Engineer: The target is a cupin type-2 domain-containing protein from unclassified Candidatus Rokubacteria, possibly just one domain of it: MHYRGGDLEVMVVEVAAERSLTDPMLQGQSSWHLVLEGQALFEVGGARWELLPDESLRLETATPYTIVNPSPTRLRVLSVVSGPRGVECEGGL

The starting binder is a nanobody: EVQLVESGGGLVQTGDSLRLSCAASGSTSGITIAAWFRQAPGKQRELVARVFRSGNTEYADFAKVRFTISRDTAKQTVYLQMSSLRPEDTAVYYCAVLAGGRDYWGQGTQVTVSS

In silico complex, binder last:
């Protein structure tokens, strides 16, 4: 699922077993991430945060991050990113 | 619980090679990722490399050519082989593992590369 509206972009990010994605959205000033399925390890500025299903993490600045899937099963994360003003895209409204 | 002990750091010259070791003890059967991070003075700690339980590896861009992470499952030890060392590689190197949903860190080993 992928939605853009105003200064927000909403997507479901999938990370394959034992893989990572680095800063998959190089955009806004803040982002919010909610684990839907699996186990996520977020690496942010040298710190590491584990998230389980229904747990979330908010990043208040455009700080580079990596989403790591340490498990042998697929990871799915709902990500909400605040993008630059004036970028709009309709998807699934 | 997991305990990590790093070793193998030291003072070396530009162009040298060095192998770091990280011995894990305790409840090690639950380790799903082992990794090396480094922190230079005044900088944030950064990933160098990681290895997953399956043996899959991932590297930071600066490390892809010059560094190799590996593990010896019989010894429960993770290695970082560093070659073609540069002054920019000077840092404290930390071993870290994720086990049972908890993040464990060693105390670090100093690597100093002189020009």

How does it sit?

Analyst: All structures and changes in binding here are computed, not measured. Numbering is sequential along each chain, not an antibody scheme.

The nanobody lies against strands and neighbouring loops. In its CDR2, F52 packs against target E18, R19, V68 and P70, S54 hydrogen-bonds to E18, and E58 to S20. Binder R50 touches target S20 and V68 and forms a salt bridge with E43. Binder I33 and L98 rest on target P70, while F37, D103 and W105 surround target R48. Framework Q44 and R45 meet the target's G45–G46 loop.

Engineer: Is T32D with E58R bad news for binding?

Analyst: Yes, predicted binding falls sharply, and no reliable pose emerges. Binder T32 only grazes target P70, but E58 hydrogen-bonds to both the side chain and backbone of target S20. Arginine is a poor substitute for that acceptor and would bring positive charge near target R19, though either mutation could be responsible.

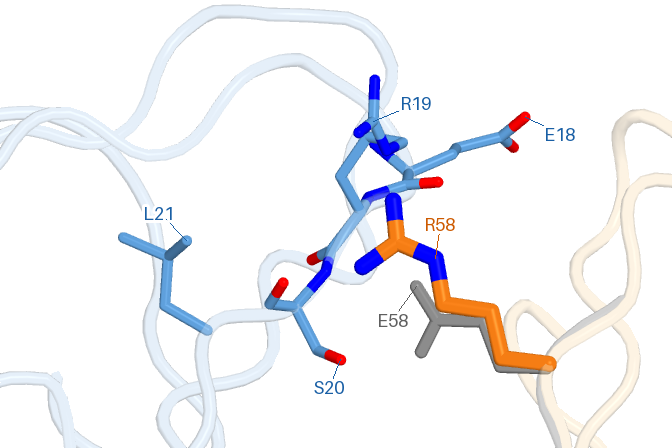
E58R is overlaid on the starting pose near target R19 and S20, with the old side chain gray, the new one orange and target residues blue. Each close-up shows one of several predicted models, with close polar atoms joined by dashes; the text goes by what most predictions agree on, which may be fewer bonds.

Engineer: I only have budget for improvements. Does N56D qualify?

Analyst: It doesn't; modelled binding drops steeply and the pose becomes uncertain. Binder N56, in CDR2, just brushes target E18. Aspartate is nearly the same shape, so repulsion between the acids is a likely cause.

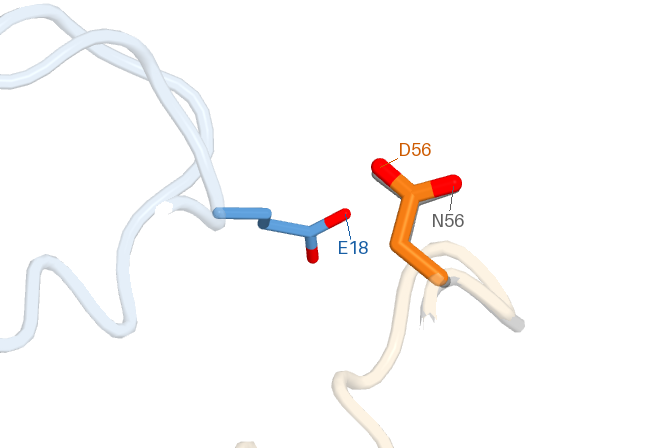
N56D is overlaid on the starting pose beside target E18.

Engineer: In which direction do T32Y, I33E, F52N and G101N together push binding?

Analyst: Far downward in the prediction, with no dependable pose. Binder I33 and F52 cover target P70, and F52 also covers V68. Polar replacements probably suit that nonpolar patch badly, but the mutations at the lightly touching positions 32 and 101 may contribute.

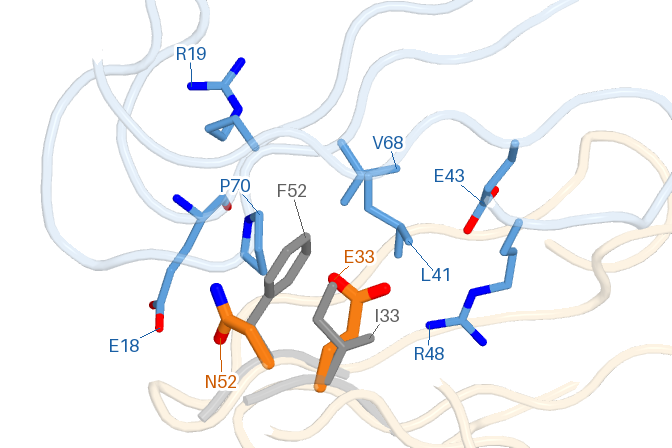
F52N and I33E are overlaid on the starting pose near target E18, R19, V68 and P70.

Engineer: Is A35Y with S54R a setback?

Analyst: Yes, expected binding is weaker, and the placement is unclear. Binder A35 has no stable target contact, while S54 hydrogen-bonds to target E18 through backbone and side chain. Arginine could in principle pair with E18, but its bulk, or the tyrosine's, may not fit.

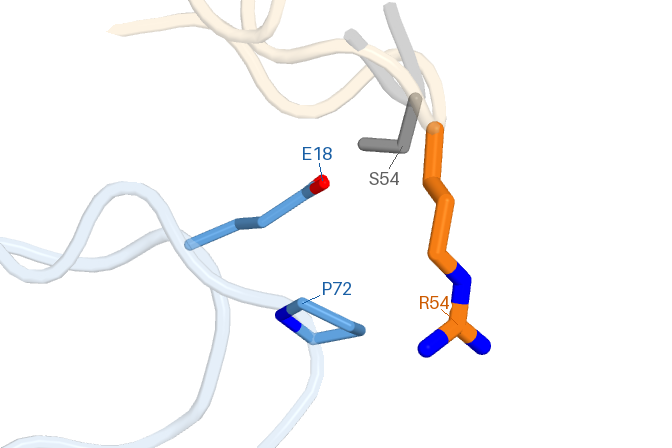
S54R is shown with target E18 and P72.

Engineer: Does S54G with D103Y earn a place in the budget?

Analyst: No, computed binding is much weaker, without a trustworthy pose. Glycine removes the binder hydroxyl that bonds to target E18, and tyrosine removes CDR3's salt bridge to target R48. This design can't tell us which matters more.

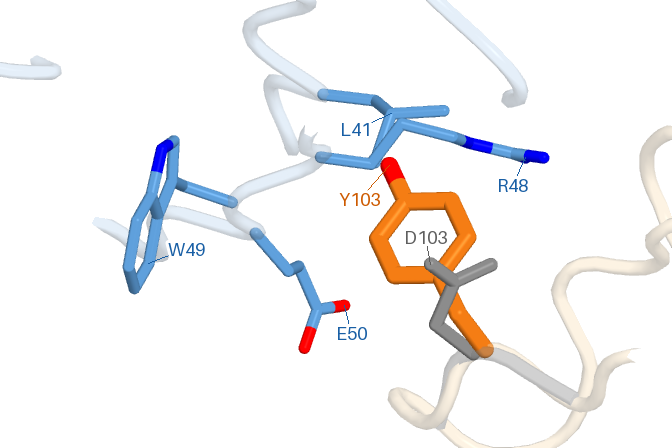
D103Y is overlaid on the starting pose near target L41, R48 and E50.

Engineer: Which way does D103N move binding?

Analyst: Upward, by the prediction, so this becomes the current lead. Binder N103 still packs against target R48, replaces the salt bridge with a hydrogen bond, and adds a backbone hydrogen bond to target E50. A neutral side chain of the same size may sit more comfortably beside that glutamate. The gain comes even though binder R50 now lies near the like-charged target R48.

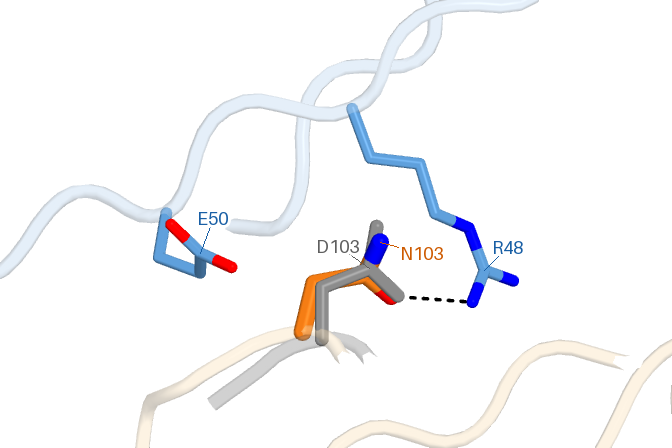
D103N is shown with target R48 and E50.

Engineer: Does adding T32N hurt?

Analyst: Yes, predicted binding falls below the current lead's. Either residue at this CDR1 position merely grazes target P70. Elsewhere, binder Q44 loses its packing on target G45, and binder R50 moves away from target R48. The docking may shift, but the local contacts don't explain the loss.

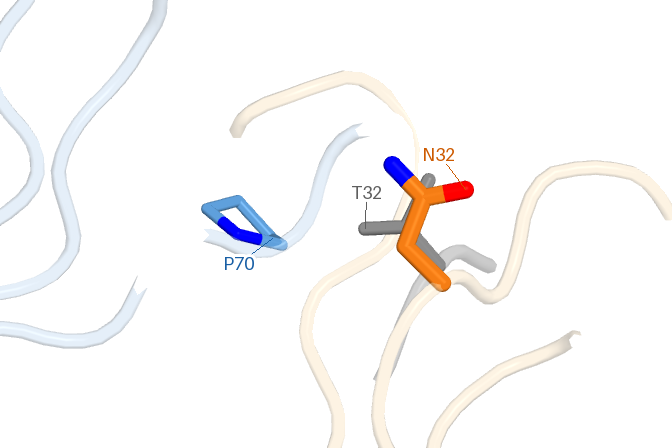
T32N is shown beside target P70.

Engineer: Would T32S, I33L, N56R and N103E together be worth paying for?

Analyst: No, modelled binding drops heavily, and no pose is convincing. N103E puts a longer, acidic side chain near target E50, which is a plausible problem. But the binder also changes beside target P70 at 32 and 33, and near E18 at 56, so the blame can't be assigned.

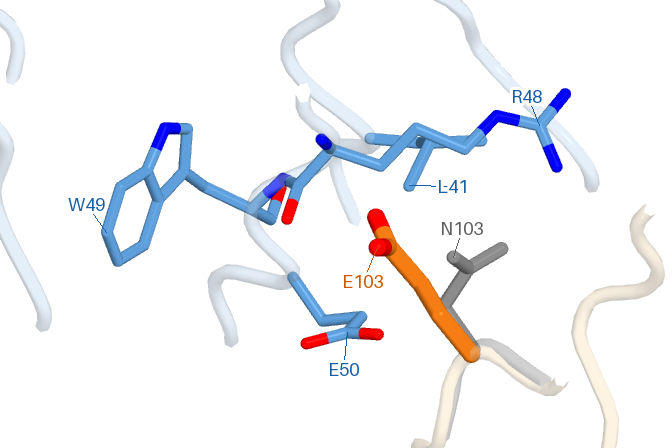
N103E is overlaid on the lead's pose near target R48 and E50.

Engineer: Where do I33R and S54R take binding?

Analyst: Far down in the prediction, with the pose unresolved. Long, charged side chains replace the binder's nonpolar contact with target P70 and its compact hydrogen-bonding partner for E18. Both designs containing S54R lose ground, though neither tests it alone.

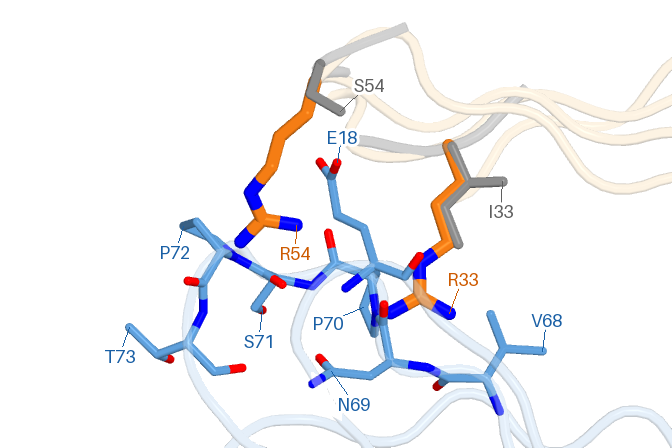
I33R and S54R are overlaid on the lead's pose near target E18, V68 and P70.

Engineer: Is the set of I33F, R50H, A96W and G101L bad news?

Analyst: Yes, computed binding is far weaker, with no reliable placement. Histidine is shorter than binder R50 and mostly neutral, so it probably can't keep the salt bridge to target E43. The other mutations add bulk near target P70, R48 and Q39, so crowding is also possible.

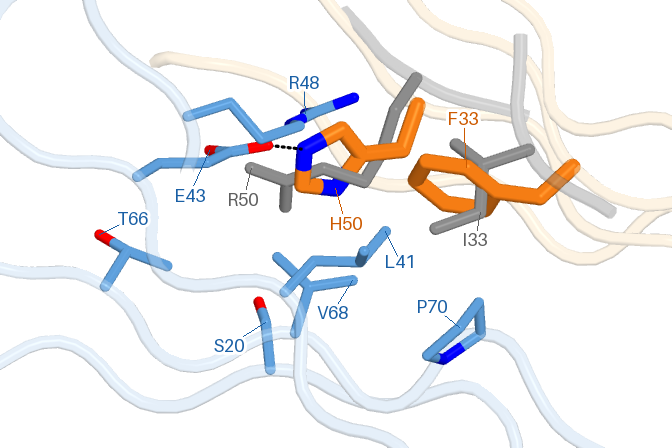
R50H and I33F are shown with target S20, E43, V68 and P70.

Engineer: Does R50K alone make the cut?

Analyst: It doesn't; expected binding goes down. Lysine keeps the hydrogen bond to target S20 and the salt bridge to E43, and avoids the like charge of target R48. However, packing on target V68 disappears, as does binder S54's backbone bond to target E18. Arginine's broad, flat tip seems to supply a fit that charge alone cannot.

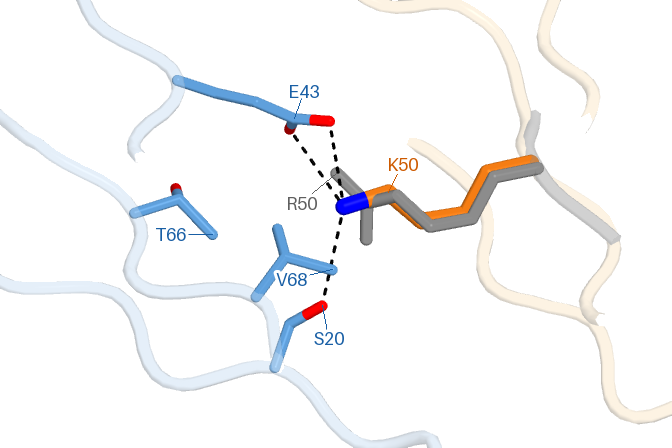
R50K is shown with target S20, E43 and V68.

Engineer: In which direction does N103Y push things?

Analyst: Steeply downward for predicted binding. Binder Y103 packs against target L41 and R48 and hydrogen-bonds to E43, but gives up asparagine's bonds to R48 and E50. Binder Q44 also loses its packing on target G45, and R45 a bond to the backbone of target G46. The large ring may gain its new contacts by displacing the framework.

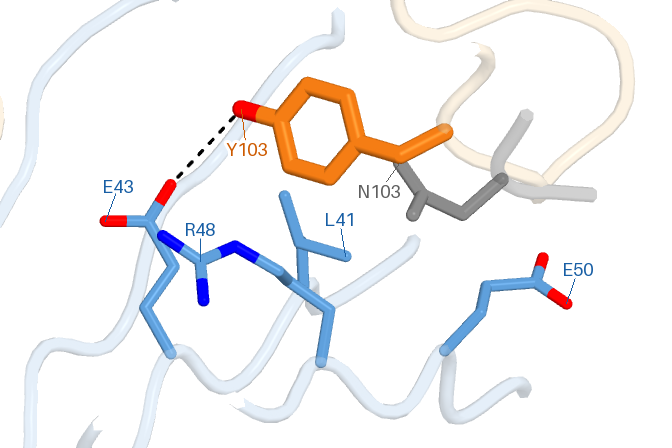
N103Y is shown with target L41, E43, R48 and E50.

Engineer: Do R50Y and N103H together do harm?

Analyst: Yes, a great deal in the model, which settles on no clear pose. Tyrosine at binder position 50 can't form a salt bridge with target E43, and histidine puts a ring where N103 fits against target R48 and E50. Either could be costly.

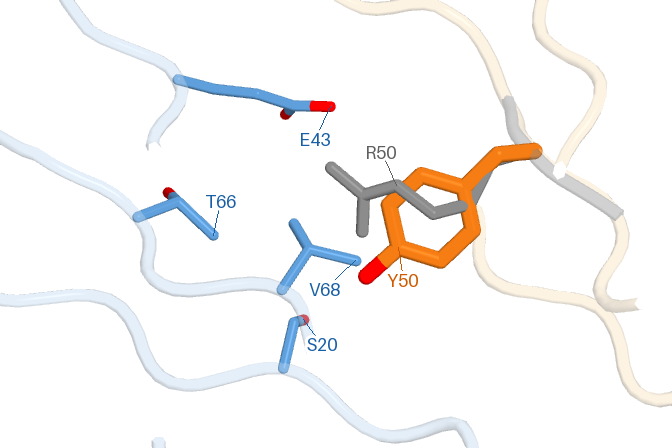
R50Y is overlaid on the lead's pose near target S20, E43 and V68.

Engineer: Does F52Y with N103D qualify for my budget?

Analyst: No, computed binding falls a long way and the pose is uncertain. N103D undoes the earlier gain, but the starting design docks with that aspartate, so suspicion also falls on F52Y. Its added hydroxyl may not fit where the binder's ring meets target E18, R19, V68 and P70.

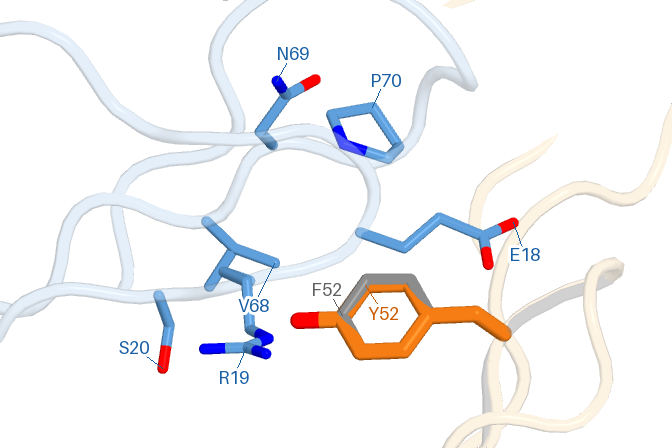
F52Y is overlaid on the lead's pose among target E18, R19, V68 and P70.

Engineer: Which way does binding go with T32I and F52I?

Analyst: Sharply downward, as predicted, with no dependable pose. Isoleucine keeps binder position 52 hydrophobic but lacks the flat ring that spans target E18 to P70. Shape may therefore matter, although T32I, beside P70, clouds that reading.

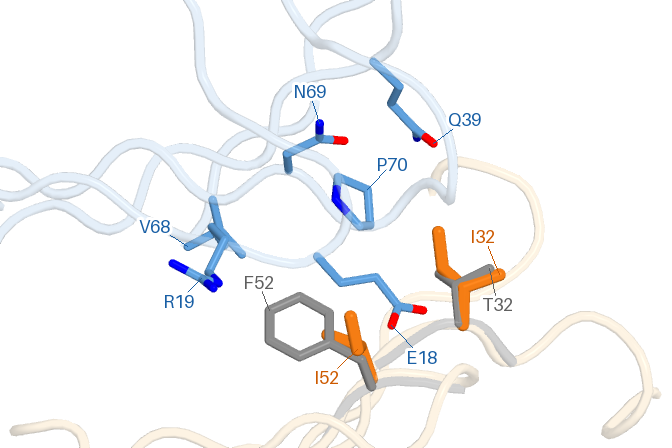
F52I and T32I are overlaid on the lead's pose near target E18, V68 and P70.

Engineer: Is R53K with V97I bad news?

Analyst: No, it's good news: predicted binding improves, and this becomes the current lead. Before and after, binder position 53 only skims target E18, and position 97 only skims target R48. The contacts don't explain the gain, and neither conservative mutation can claim it alone.

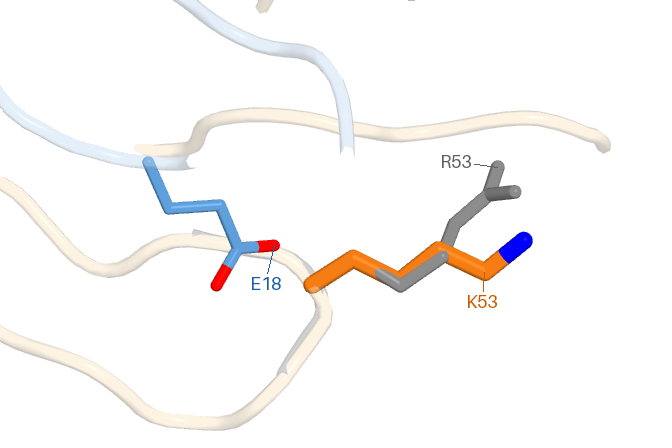
R53K is shown beside target E18.

Engineer: Can I justify spending on I33L, N56H, I97V and G101A together?

Analyst: You can; modelled binding goes up, making this the current lead. Binder L33 keeps the packing on target P70, and position 97 returns to valine, still scarcely touching target R48. In the preceding lead, binder N56 bonds to the backbone of target E18, whereas H56 packs against and hydrogen-bonds to target R19. Binder A101 packs on target L52, a contact glycine lacks.

Backbone hydrogen bonds also appear from binder R45, K53 and G100 to target G46, E18 and Q39, respectively. The edges of the interface seem to fit more closely, but the credit belongs to the set.

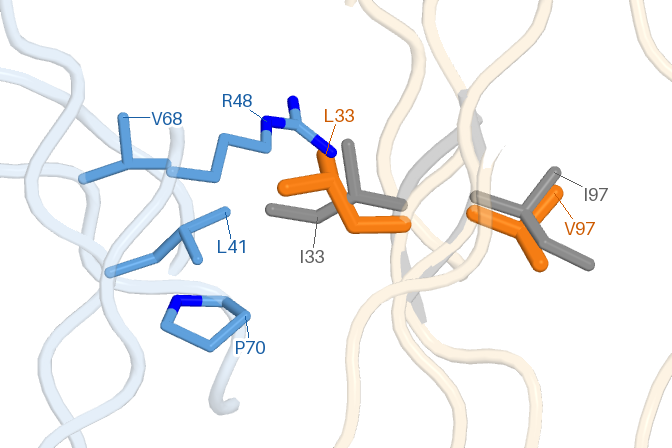
I33L and I97V are shown with target L41, R48, V68 and P70.

Engineer: In which direction do R50L, F52V, K53R and A96T send binding?

Analyst: Far downward in the prediction, leaving no credible pose. Leucine can't make binder R50's polar contacts with target S20 and E43, and valine offers much less surface than F52 for V68 and P70. Those are the likelier causes, though K53R near target E18 and A96T near target R48 aren't separated out.

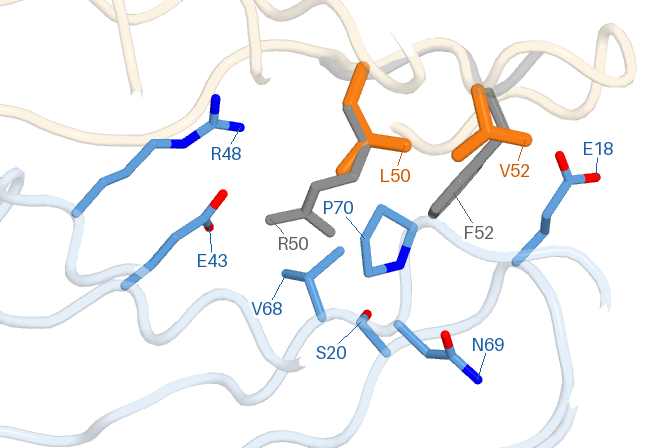
F52V and R50L are overlaid on the lead's pose near target S20, E43, V68 and P70.

Engineer: Is S54V bad for binding?

Analyst: Yes, expected binding declines. Valine keeps the backbone bond to target E18 and packs against it, but has no hydroxyl for the side-chain bond. Binder L33 also loses its packing on target P70, K53 its backbone bond to E18, and H56 its hydrogen bond to target R19. The small, polar serine seems to help seat its neighbours.

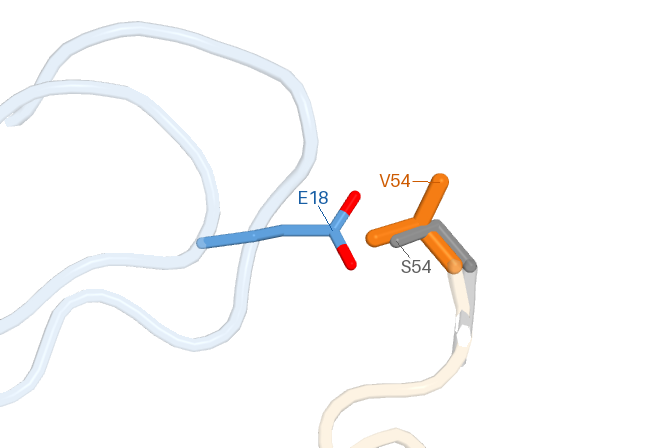
S54V is shown beside target E18.

Engineer: So which design comes out on top?

Analyst: The one carrying I33L, R53K, N56H, G101A and D103N. Its predicted binding is far better than the start's, and its interface is modelled with confidence: EVQLVESGGGLVQTGDSLRLSCAASGSTSGITLAAWFRQAPGKQRELVARVFKSGHTEYADFAKVRFTISRDTAKQTVYLQMSSLRPEDTAVYYCAVLAGARNYWGQGTQVTVSS

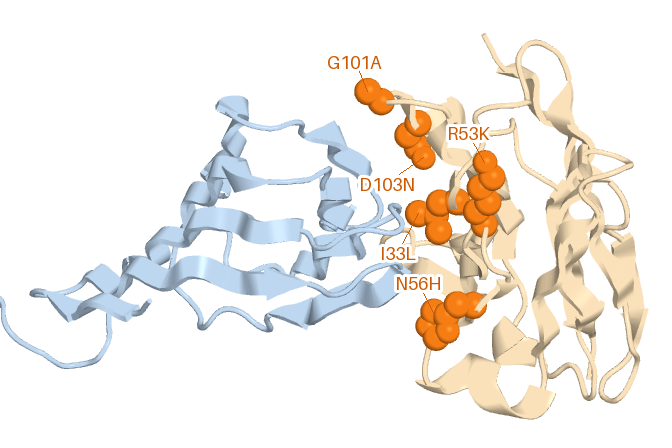
The final complex has the target in pale blue, the binder in pale orange and the side chains that differ from the start as orange spheres.

Engineer: What does this target want from a binder?

Analyst: The predictions favor a CDR2 with arginine at 50 to reach target S20, E43 and V68, and a small hydroxyl at 54 for target E18. In CDR3, they favor a compact, neutral amide at 103 against target R48 and E50, with framework F37 and W105 also packing on R48, and Q44 and R45 holding the target's glycine loop.

With evidence only from combined mutations, they also favor phenylalanine at binder position 52 and an aliphatic side chain at 33 over target P70, glutamate at 58 for target S20, histidine at 56 against target R19, and alanine at 101 against target L52.

The binder mutations they most clearly disfavor are aspartate at 56 and tyrosine at 103, followed by lysine at 50, valine at 54 and asparagine at 32. Even a mutation that keeps the charge or adds local contacts can lower predicted binding, apparently by disturbing the fit elsewhere.